Target (glutathione S-transferase from Pseudomonadota): MPQDAAGRYETIQWVMFQMGGVGPMFGQLGFFNKFAGKDYEDKRPRDRYVADSKRLLDVLNQRLAGRTWIMGEAYTIADMAIFPWVRNLIGFYEAGDLVGIAGFPHVTRALQTFLGRPAVVRAVHIPRRDKVA

Starting design (93-residue minibinder): MEYEDVDELVEFVREDPEEAFRYGERRIRERVRNPEVRRLLLRLLEAAREGLDAEYFLQVMEEYGEFEDDPDLSKEDIKAFLRIFRAFREARR

In silico complex, binder last:
Amino acid sequence: MPQDAAGRYETIQWVMFQMGGVGPMFGQLGFFNKFAGKDYEDKRPRDRYVADSKRLLDVLNQRLAGRTWIMGEAYTIADMAIFPWVRNLIGFYEAGDLVGIAGFPHVTRALQTFLGRPAVVRAVHIPRRDKVA
Amino acid sequence: MEYEDVDELVEFVREDPEEAFRYGERRIRERVRNPEVRRLLLRLLEAAREGLDAEYFLQVMEEYGEFEDDPDLSKEDIKAFLRIFRAFREARR
């Protein structure tokens, strides 16, 4: 489906939401829950990133209410930017219970639609950019 | 005309950004047969013109199998698109 100029601008804004919010916050939660930070006795840093990640998931959940994709009916680069990080958060980082992912049903429904895309089904792997070096 | 030198592409983008954008559009339309992959790459070109890091998203497309939906698209085509996207980002400095 073609998008008008306002739709293109808003799509880019959602890409910026991922680059400035989702990626950094989910990545930090991954560090503190799965990687080197998981053995820290002080859980306060982890819990701060849990809180930040929950806020971002709530924004996404509200946006996805009544929408197949972030921009509506069409799959766009906004979805490509965001859903790999949601998958990684609850999969590789194992943080689904910590963020209460069950409380974000529109996010989980949209993620299942994303995971069902033929390209994604063929790929079946976690994005490399968030892996520990 | 094809550009293999990013510095030449950067100068092209700086001198005539509208024609440089149309060049990128032509390269994508000429090489990409699958309409969904083409649409996604054209949106990435728009994002690159707006200053976003389109190179990152090209890597995401590769990782998530999007280029496999266009069996005629080669690694050299993907590298050519990377050079174009990089040139738009670098021209903005």
């Amino acid at each position: 489906m073609p998008q008008d100029a306002a739709g293109r601008y808003e799509t880019i804004q959602w890409v910026m939401f991922q680059m400035g919010g989702v990626g950094p916050m989910f990545g930090q939660l991954g560090f503190f829950n799965k990687f080197a930070g998981k053995d820290y006795e002080d859980k306060r840093p982890r819990d701060r990133y849990v809180a930040d990640s929950k806020r971002l998931l709530d924004v996404l959940n509200q946006r996805l209410a009544g929408r197949t994709w972030i921009m509506g009916e069409a799959y766009t680069i906004a979805d490509m930017a965001i859903f790999p990080w949601v998958r990684n958060l609850i999969g590789f980082y194992e943080a689904g219970d910590l963020v209460g992912i069950a409380g974000f049903p529109h996010v989980t429904r949209a993620l299942q639609t994303f995971l069902g895309r033929p390209a994604v089904v063929r790929a079946v792997h976690i994005p490399r950019r968030d892996k520990v070096a | 005309m094809e550009y293999e030198d990013v510095d030449e592409l950067v100068e092209f983008v700086r001198e005539d950004p509208e024609e440089a954008f149309r060049y990128g559009e032509r390269r994508i339309r000429e090489r990409v047969r699958n309409p969904e992959v083409r649409r996604l790459l054209l949106r990435l070109l728009e994002a690159a013109r707006e200053g976003l890091d389109a190179e990152y998203f090209l890597q995401v497309m590769e990782e998530y199998g999007e280029f496999e939906d266009d069996p005629d698209l080669s690694k050299e085509d993907i590298k050519a698109f990377l050079r174009i996207f990089r040139a738009f980002r670098e021209a903005r400095r």

The site was a largely helical, hydrophobic surface flanked by arginines. From binder helix 3, L40 lay against target Y75, T76 and M80, L44 met target I77, and R39 hydrogen-bonded to the backbone of target Y75. Binder loop residue L52 rested on target V15. From binder helix 4, F57, M61 and Y64 covered target V15, M19, M80, A81, P84, F114 and V120, while Y56 hydrogen-bonded to target W85. Acidic binder residues paired with target R8, R117 and R122.

All structures and outcomes were computed, and none was measured. Each design was compared with the baseline, the best design up to that point, and its changes were discarded unless stated otherwise.

## Design 1

Swapped into the starting design, Y to H at position 56 and Y to R at position 64 impaired predicted binding. Binder Y56 had hydrogen-bonded to target W85, and Y64 had covered target P84, F114 and V120. The variant could not be placed reliably, and the effects of the changes were not separable.

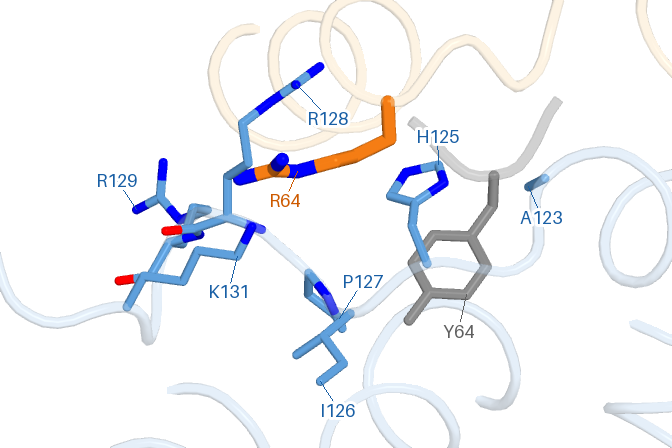
Y to R at position 64, overlaid on the baseline pose near target A123, I126 and R128, with the old side chain gray, the new one orange and target residues blue. Only one of the repeated predictions is pictured each time, with dashes for its possible hydrogen bonds; only those that persist from model to model count as bonds in the text.

## Design 2

E to R at position 68 rendered the binder less potent in the prediction. This loop residue had made no lasting target contact, and the variant's pose was uncertain, so contacts did not explain the loss. Added positive charge near target R122 may have been unfavorable.

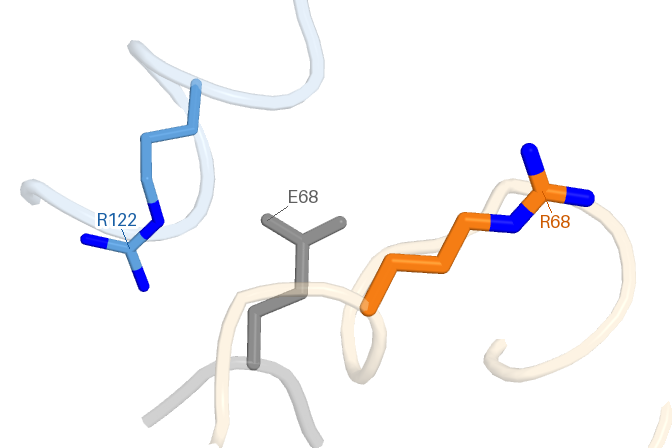
E to R at position 68, overlaid on the baseline pose with target R122.

## Design 3

Applied to the baseline, E to R at position 46 disfavored modelled binding. E46, in binder helix 3, had formed a salt bridge with target R8. No dependable pose emerged, but reversing this charge on its own plausibly turned a local attraction into repulsion.

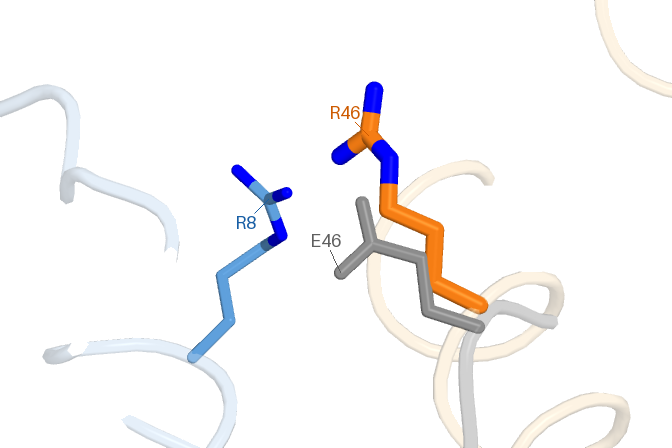
E to R at position 46, overlaid on the baseline pose with target R8.

## Design 4

L to G at position 52 with E to I at position 63 gave a worse predicted binder. Binder L52 had rested on target V15, whereas E63 in helix 4 had only grazed target A123 and R128. The new pose was unresolved. Glycine may have removed useful packing and loosened the loop, although this design did not isolate it.

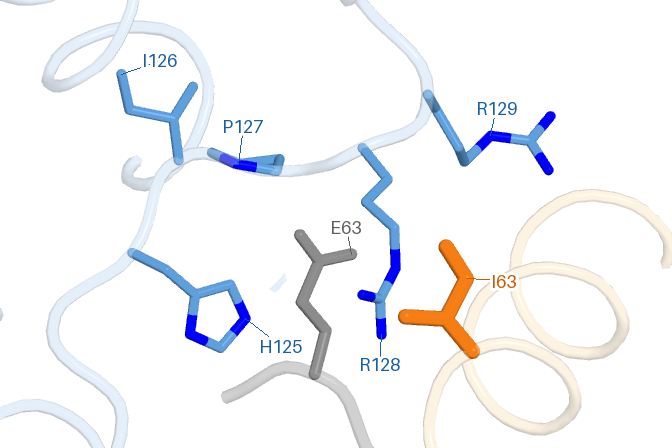
E to I at position 63, overlaid on the baseline pose near target H125, R128 and R129.

## Design 5

Introduced alone, Y to H at position 56 impaired computed binding. The variant had no reliable pose. The shorter histidine may have been unable to reproduce the tyrosine's hydrogen bond to target W85, a loss that the starting interface apparently could not absorb.

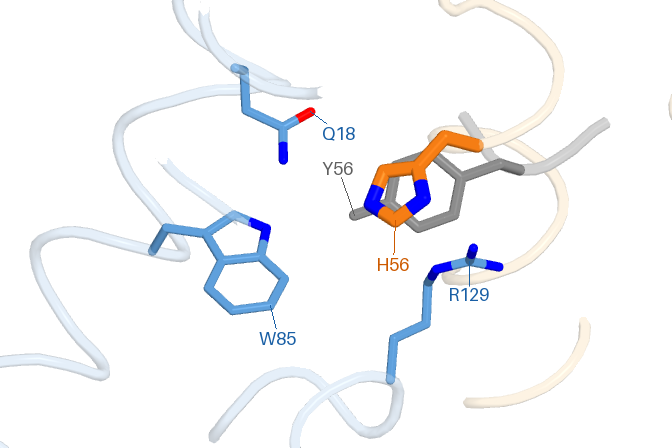
Y to H at position 56, overlaid on the baseline pose with target Q18, W85 and R129.

## Design 6

R to Q at position 43 and A to V at position 47 rendered the binder far more potent in the prediction. Both helix 3 positions had made only marginal contact. Binder Q43 now lay against target T76 and I77 and hydrogen-bonded to the I77 backbone, while V47 pressed against target I12 and I77. Binder L52 also gained contact with target M16.

A neutral amide probably suited the neighborhood of target R8 better than arginine, and valine offered more hydrophobic surface than alanine. Neither change could be credited alone, and both were carried forward.

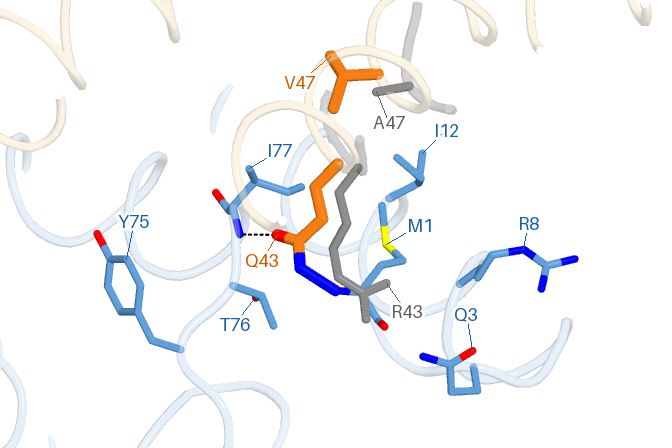
R to Q at position 43 and A to V at position 47, with target R8, I12, T76 and I77.

## Design 7

Applied to the new baseline, R to Q at position 39 favored predicted binding. This helix 3 residue gave up its hydrogen bond to the backbone of target Y75 and merely brushed target Q3. The contacts did not account for the gain, though less positive charge may have suited the arginine-flanked site. The change was kept.

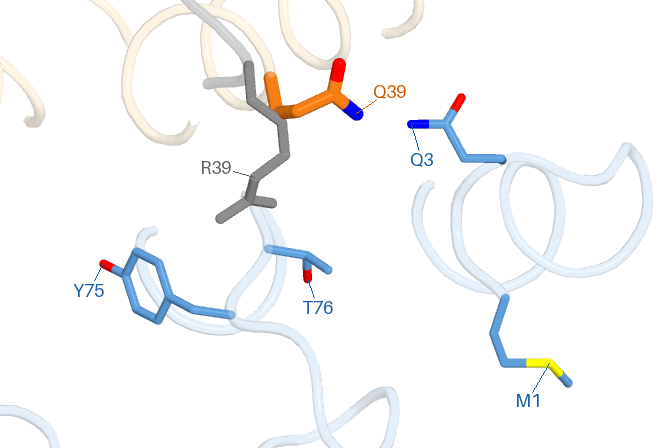
R to Q at position 39, with target M1, Q3, Y75 and T76.

## Design 8

Q to L at position 43 produced a far worse predicted binder. Glutamine had combined packing against target T76 and I77 with a hydrogen bond to the I77 backbone. The variant could not be positioned with confidence. Leucine is similar in size but has no polar side-chain group, which pointed to the hydrogen bond as the important loss.

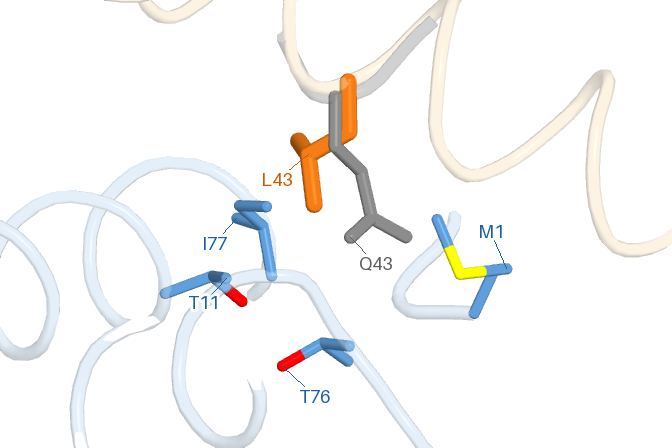
Q to L at position 43, with target M1, T11, T76 and I77.

## Design 9

Swapped into the baseline, Q to A at position 39 and E to H at position 63 left computed binding about the same. Position 39 lost its faint contact with target Q3, and position 63 still only skimmed target A123. Binder E50 and F57 gained packing against target I12 and I77, respectively, without evident net benefit.

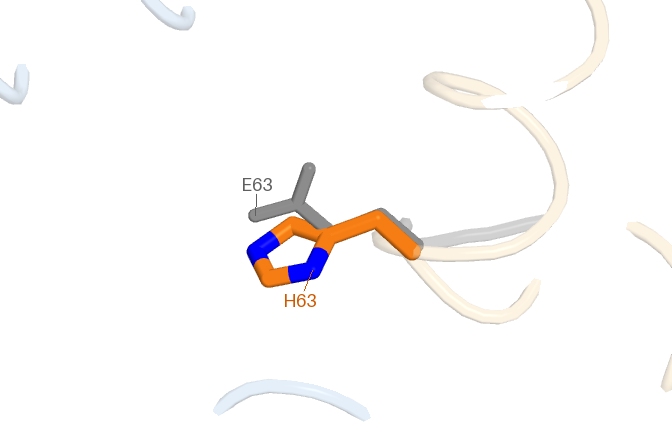
E to H at position 63, with no target residue close enough to be drawn.

## Design 10

E to I at position 63 rendered the binder neither more nor less potent in the model. Both side chains scarcely reached target A123, so isoleucine probably had little surface to bury. This tolerance suggested that glycine had caused the loss in design 4, although the baselines differed.

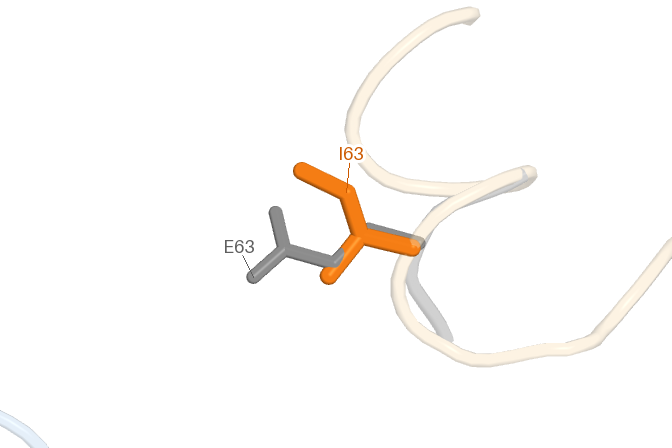
E to I at position 63, with no target residue within drawing range.

## Design 11

Applied to the baseline, D to T at position 53 disfavored predicted binding. Either loop residue only grazed target M19, and binder F57 gained contact with target I77, so the contacts left the loss unexplained. Aspartate may have better supported the loop leading into helix 4.

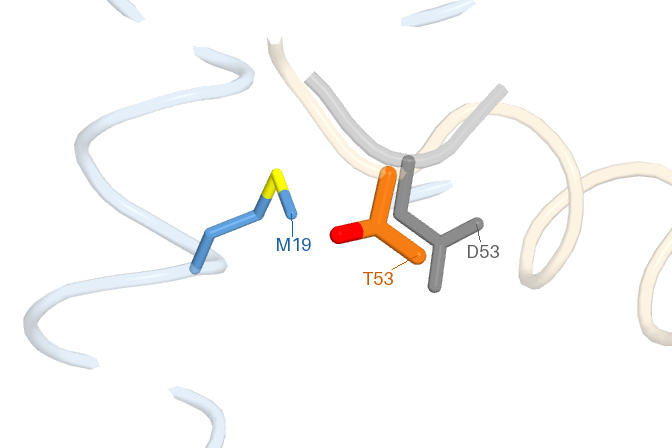
D to T at position 53, with target M19.

## Design 12

V to F at position 47 yielded a worse modelled binder. In this baseline, valine lay against target I12 and V15; phenylalanine kept those contacts and added target I77. However, binder L52 lost its packing with target M19, and Y56 lost its hydrogen bond to target W85. The bulky ring may have shifted neighboring parts of the interface.

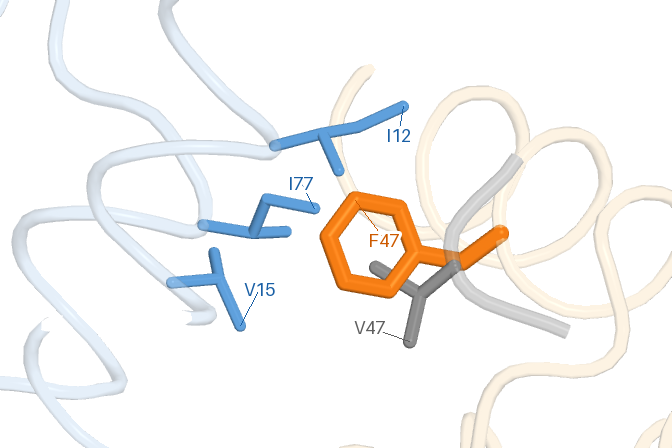
V to F at position 47, with target I12, V15 and I77.

## Design 13

Swapped into the baseline, L to A at position 44 boosted predicted binding. The smaller helix 3 residue nearly lost contact with target I77, but binder F57 now reached I77, and Y56 gained a hydrogen bond to the backbone of target A81. Binder E36 lost its salt bridge to target R117, and L52 its packing with target M19. Removing bulk may have let helix 4 settle more closely. The change was carried forward.

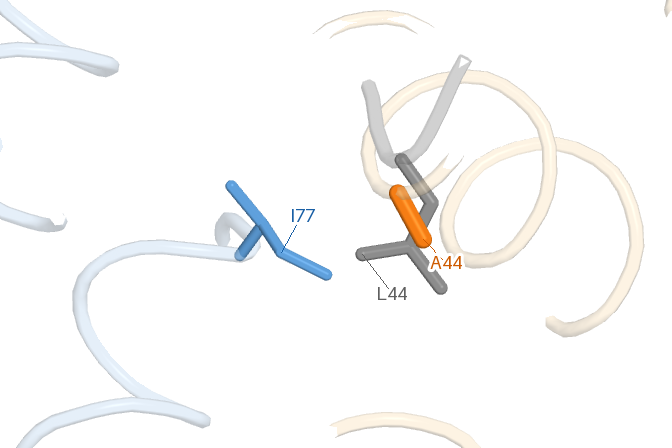
L to A at position 44, with target I77.

## Design 14

Q to K at position 43 rendered the binder far less potent in the prediction. Lysine still lay against target I77 but lost the backbone hydrogen bond and the packing with target M1 and T76. It also brought positive charge close to target R8, probably compounding the loss.

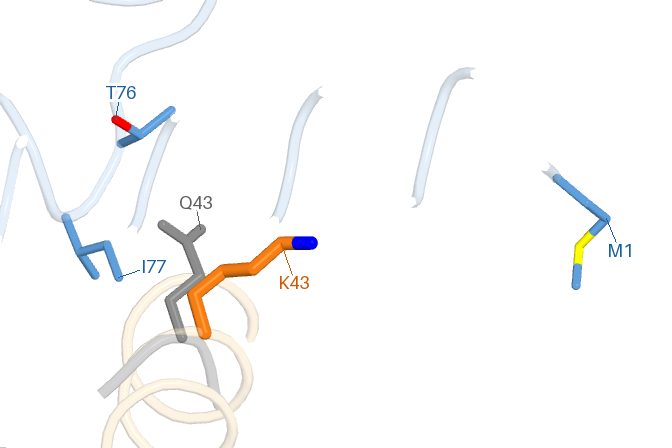
Q to K at position 43, with target M1, T76 and I77.

## Design 15

Applied to the baseline that now carried A44, Q to L at position 43 strongly disfavored computed binding. Leucine retained packing against target I77, but lost the hydrogen bond and the contacts with target M1 and T76. Since an uncharged replacement also fared badly, repulsion was unlikely to be the whole explanation for the lysine result.

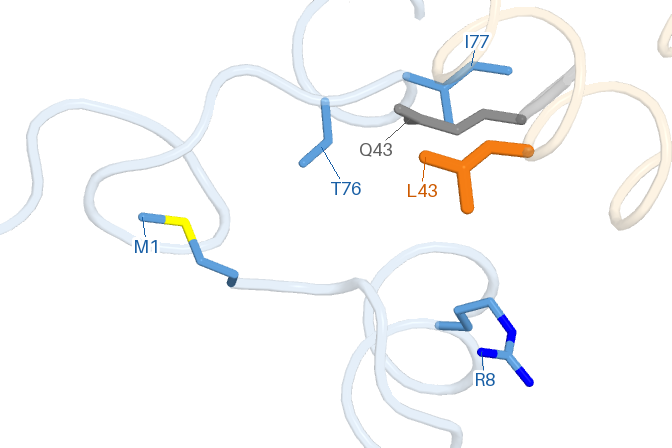
Q to L at position 43, with target M1, R8, T76 and I77.

## Design 16

Q to E at position 43 with E to R at position 46 gave no appreciable change in predicted binding. Binder E43 preserved the packing with target T76 and I77 and the backbone hydrogen bond. Binder E46 had only brushed target R8 and I12 in this baseline; R46 lay against R8 despite their like charges, and binder E50 gained contact with target I12. The new acid may have offset the new arginine, but neither was tested alone in this background.

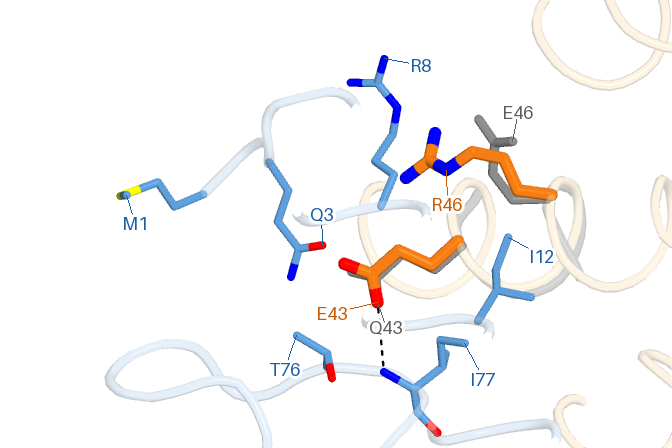
Q to E at position 43 and E to R at position 46, with target R8, I12, T76 and I77.

## Design 17

Swapped into the current baseline, Y to H at position 56 did not appreciably alter modelled binding. Tyrosine had rested on target A81 and hydrogen-bonded to its backbone and to target W85. Histidine made no stable contact, while binder L52 regained target M19. The contrast with design 5 suggested that the remodelled interface depended less on this tyrosine.

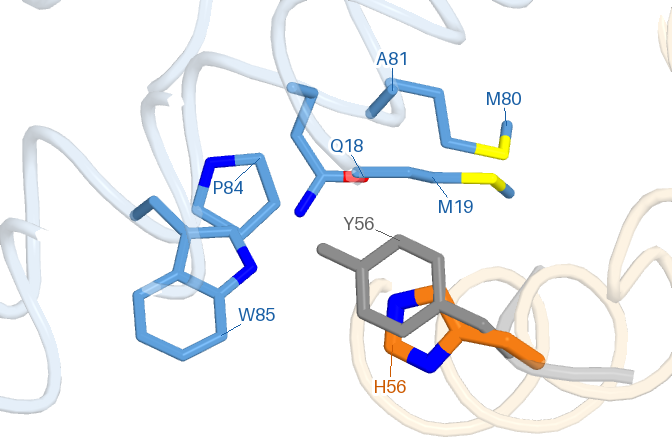
Y to H at position 56, with target M19, A81 and W85.

## Design 18

Y to I at position 56 left the binder about equally potent in the prediction. Isoleucine exchanged the tyrosine's contacts with target A81 and W85 for packing against target M19. Binder L52 also reached M19, and binder E50 met target I12. This packing may have compensated for the missing hydrogen bonds.

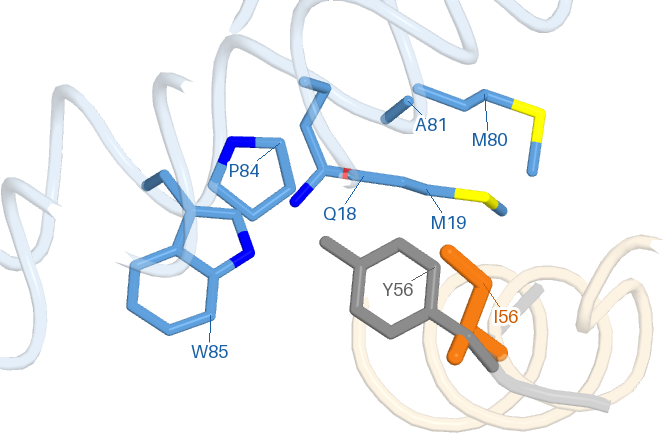
Y to I at position 56, with target M19, A81 and W85.

## Overall best design and target preferences

Design 13 was the best overall: MEYEDVDELVEFVREDPEEAFRYGERRIRERVRNPEVRQLLLQALEVAREGLDAEYFLQVMEEYGEFEDDPDLSKEDIKAFLRIFRAFREARR

It carried R to Q at positions 39 and 43, L to A at position 44 and A to V at position 47. Its predicted binding was far better than that of the start, and its interface was modelled with confidence.

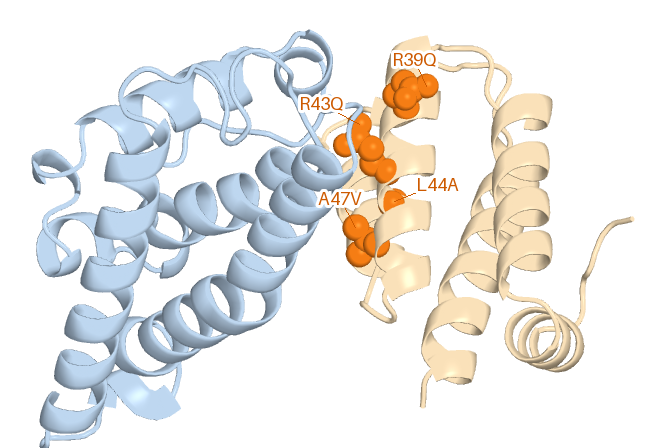
The whole final complex, with the target pale blue, the binder pale orange and side chains that differ from the start as orange spheres.

The predictions most clearly favored a side chain at binder position 43 that could hydrogen-bond to the backbone of target I77. Glutamine served, as did glutamate alongside binder R46, whereas leucine and lysine were very costly. Nearby, modest size was preferred: alanine over leucine at position 44, and valine over phenylalanine at position 47. Glutamine was favored over arginine at position 39, and aspartate over threonine at position 53.

Hydrophobic binder residues L40, L52, F57, V60, M61 and Y64 covered the surface around target M16, M19, M80 and P84, while binder E66 and D69 paired with target R117 and R122, although none was tested individually. Position 63 was tolerant, and position 56 accepted histidine or isoleucine in the improved interface. Overall, the predictions favored a snug hydrophobic face with a backbone hydrogen bond from position 43 and an acidic rim, avoiding excess bulk near target I77 and uncompensated positive charge near the target's arginines.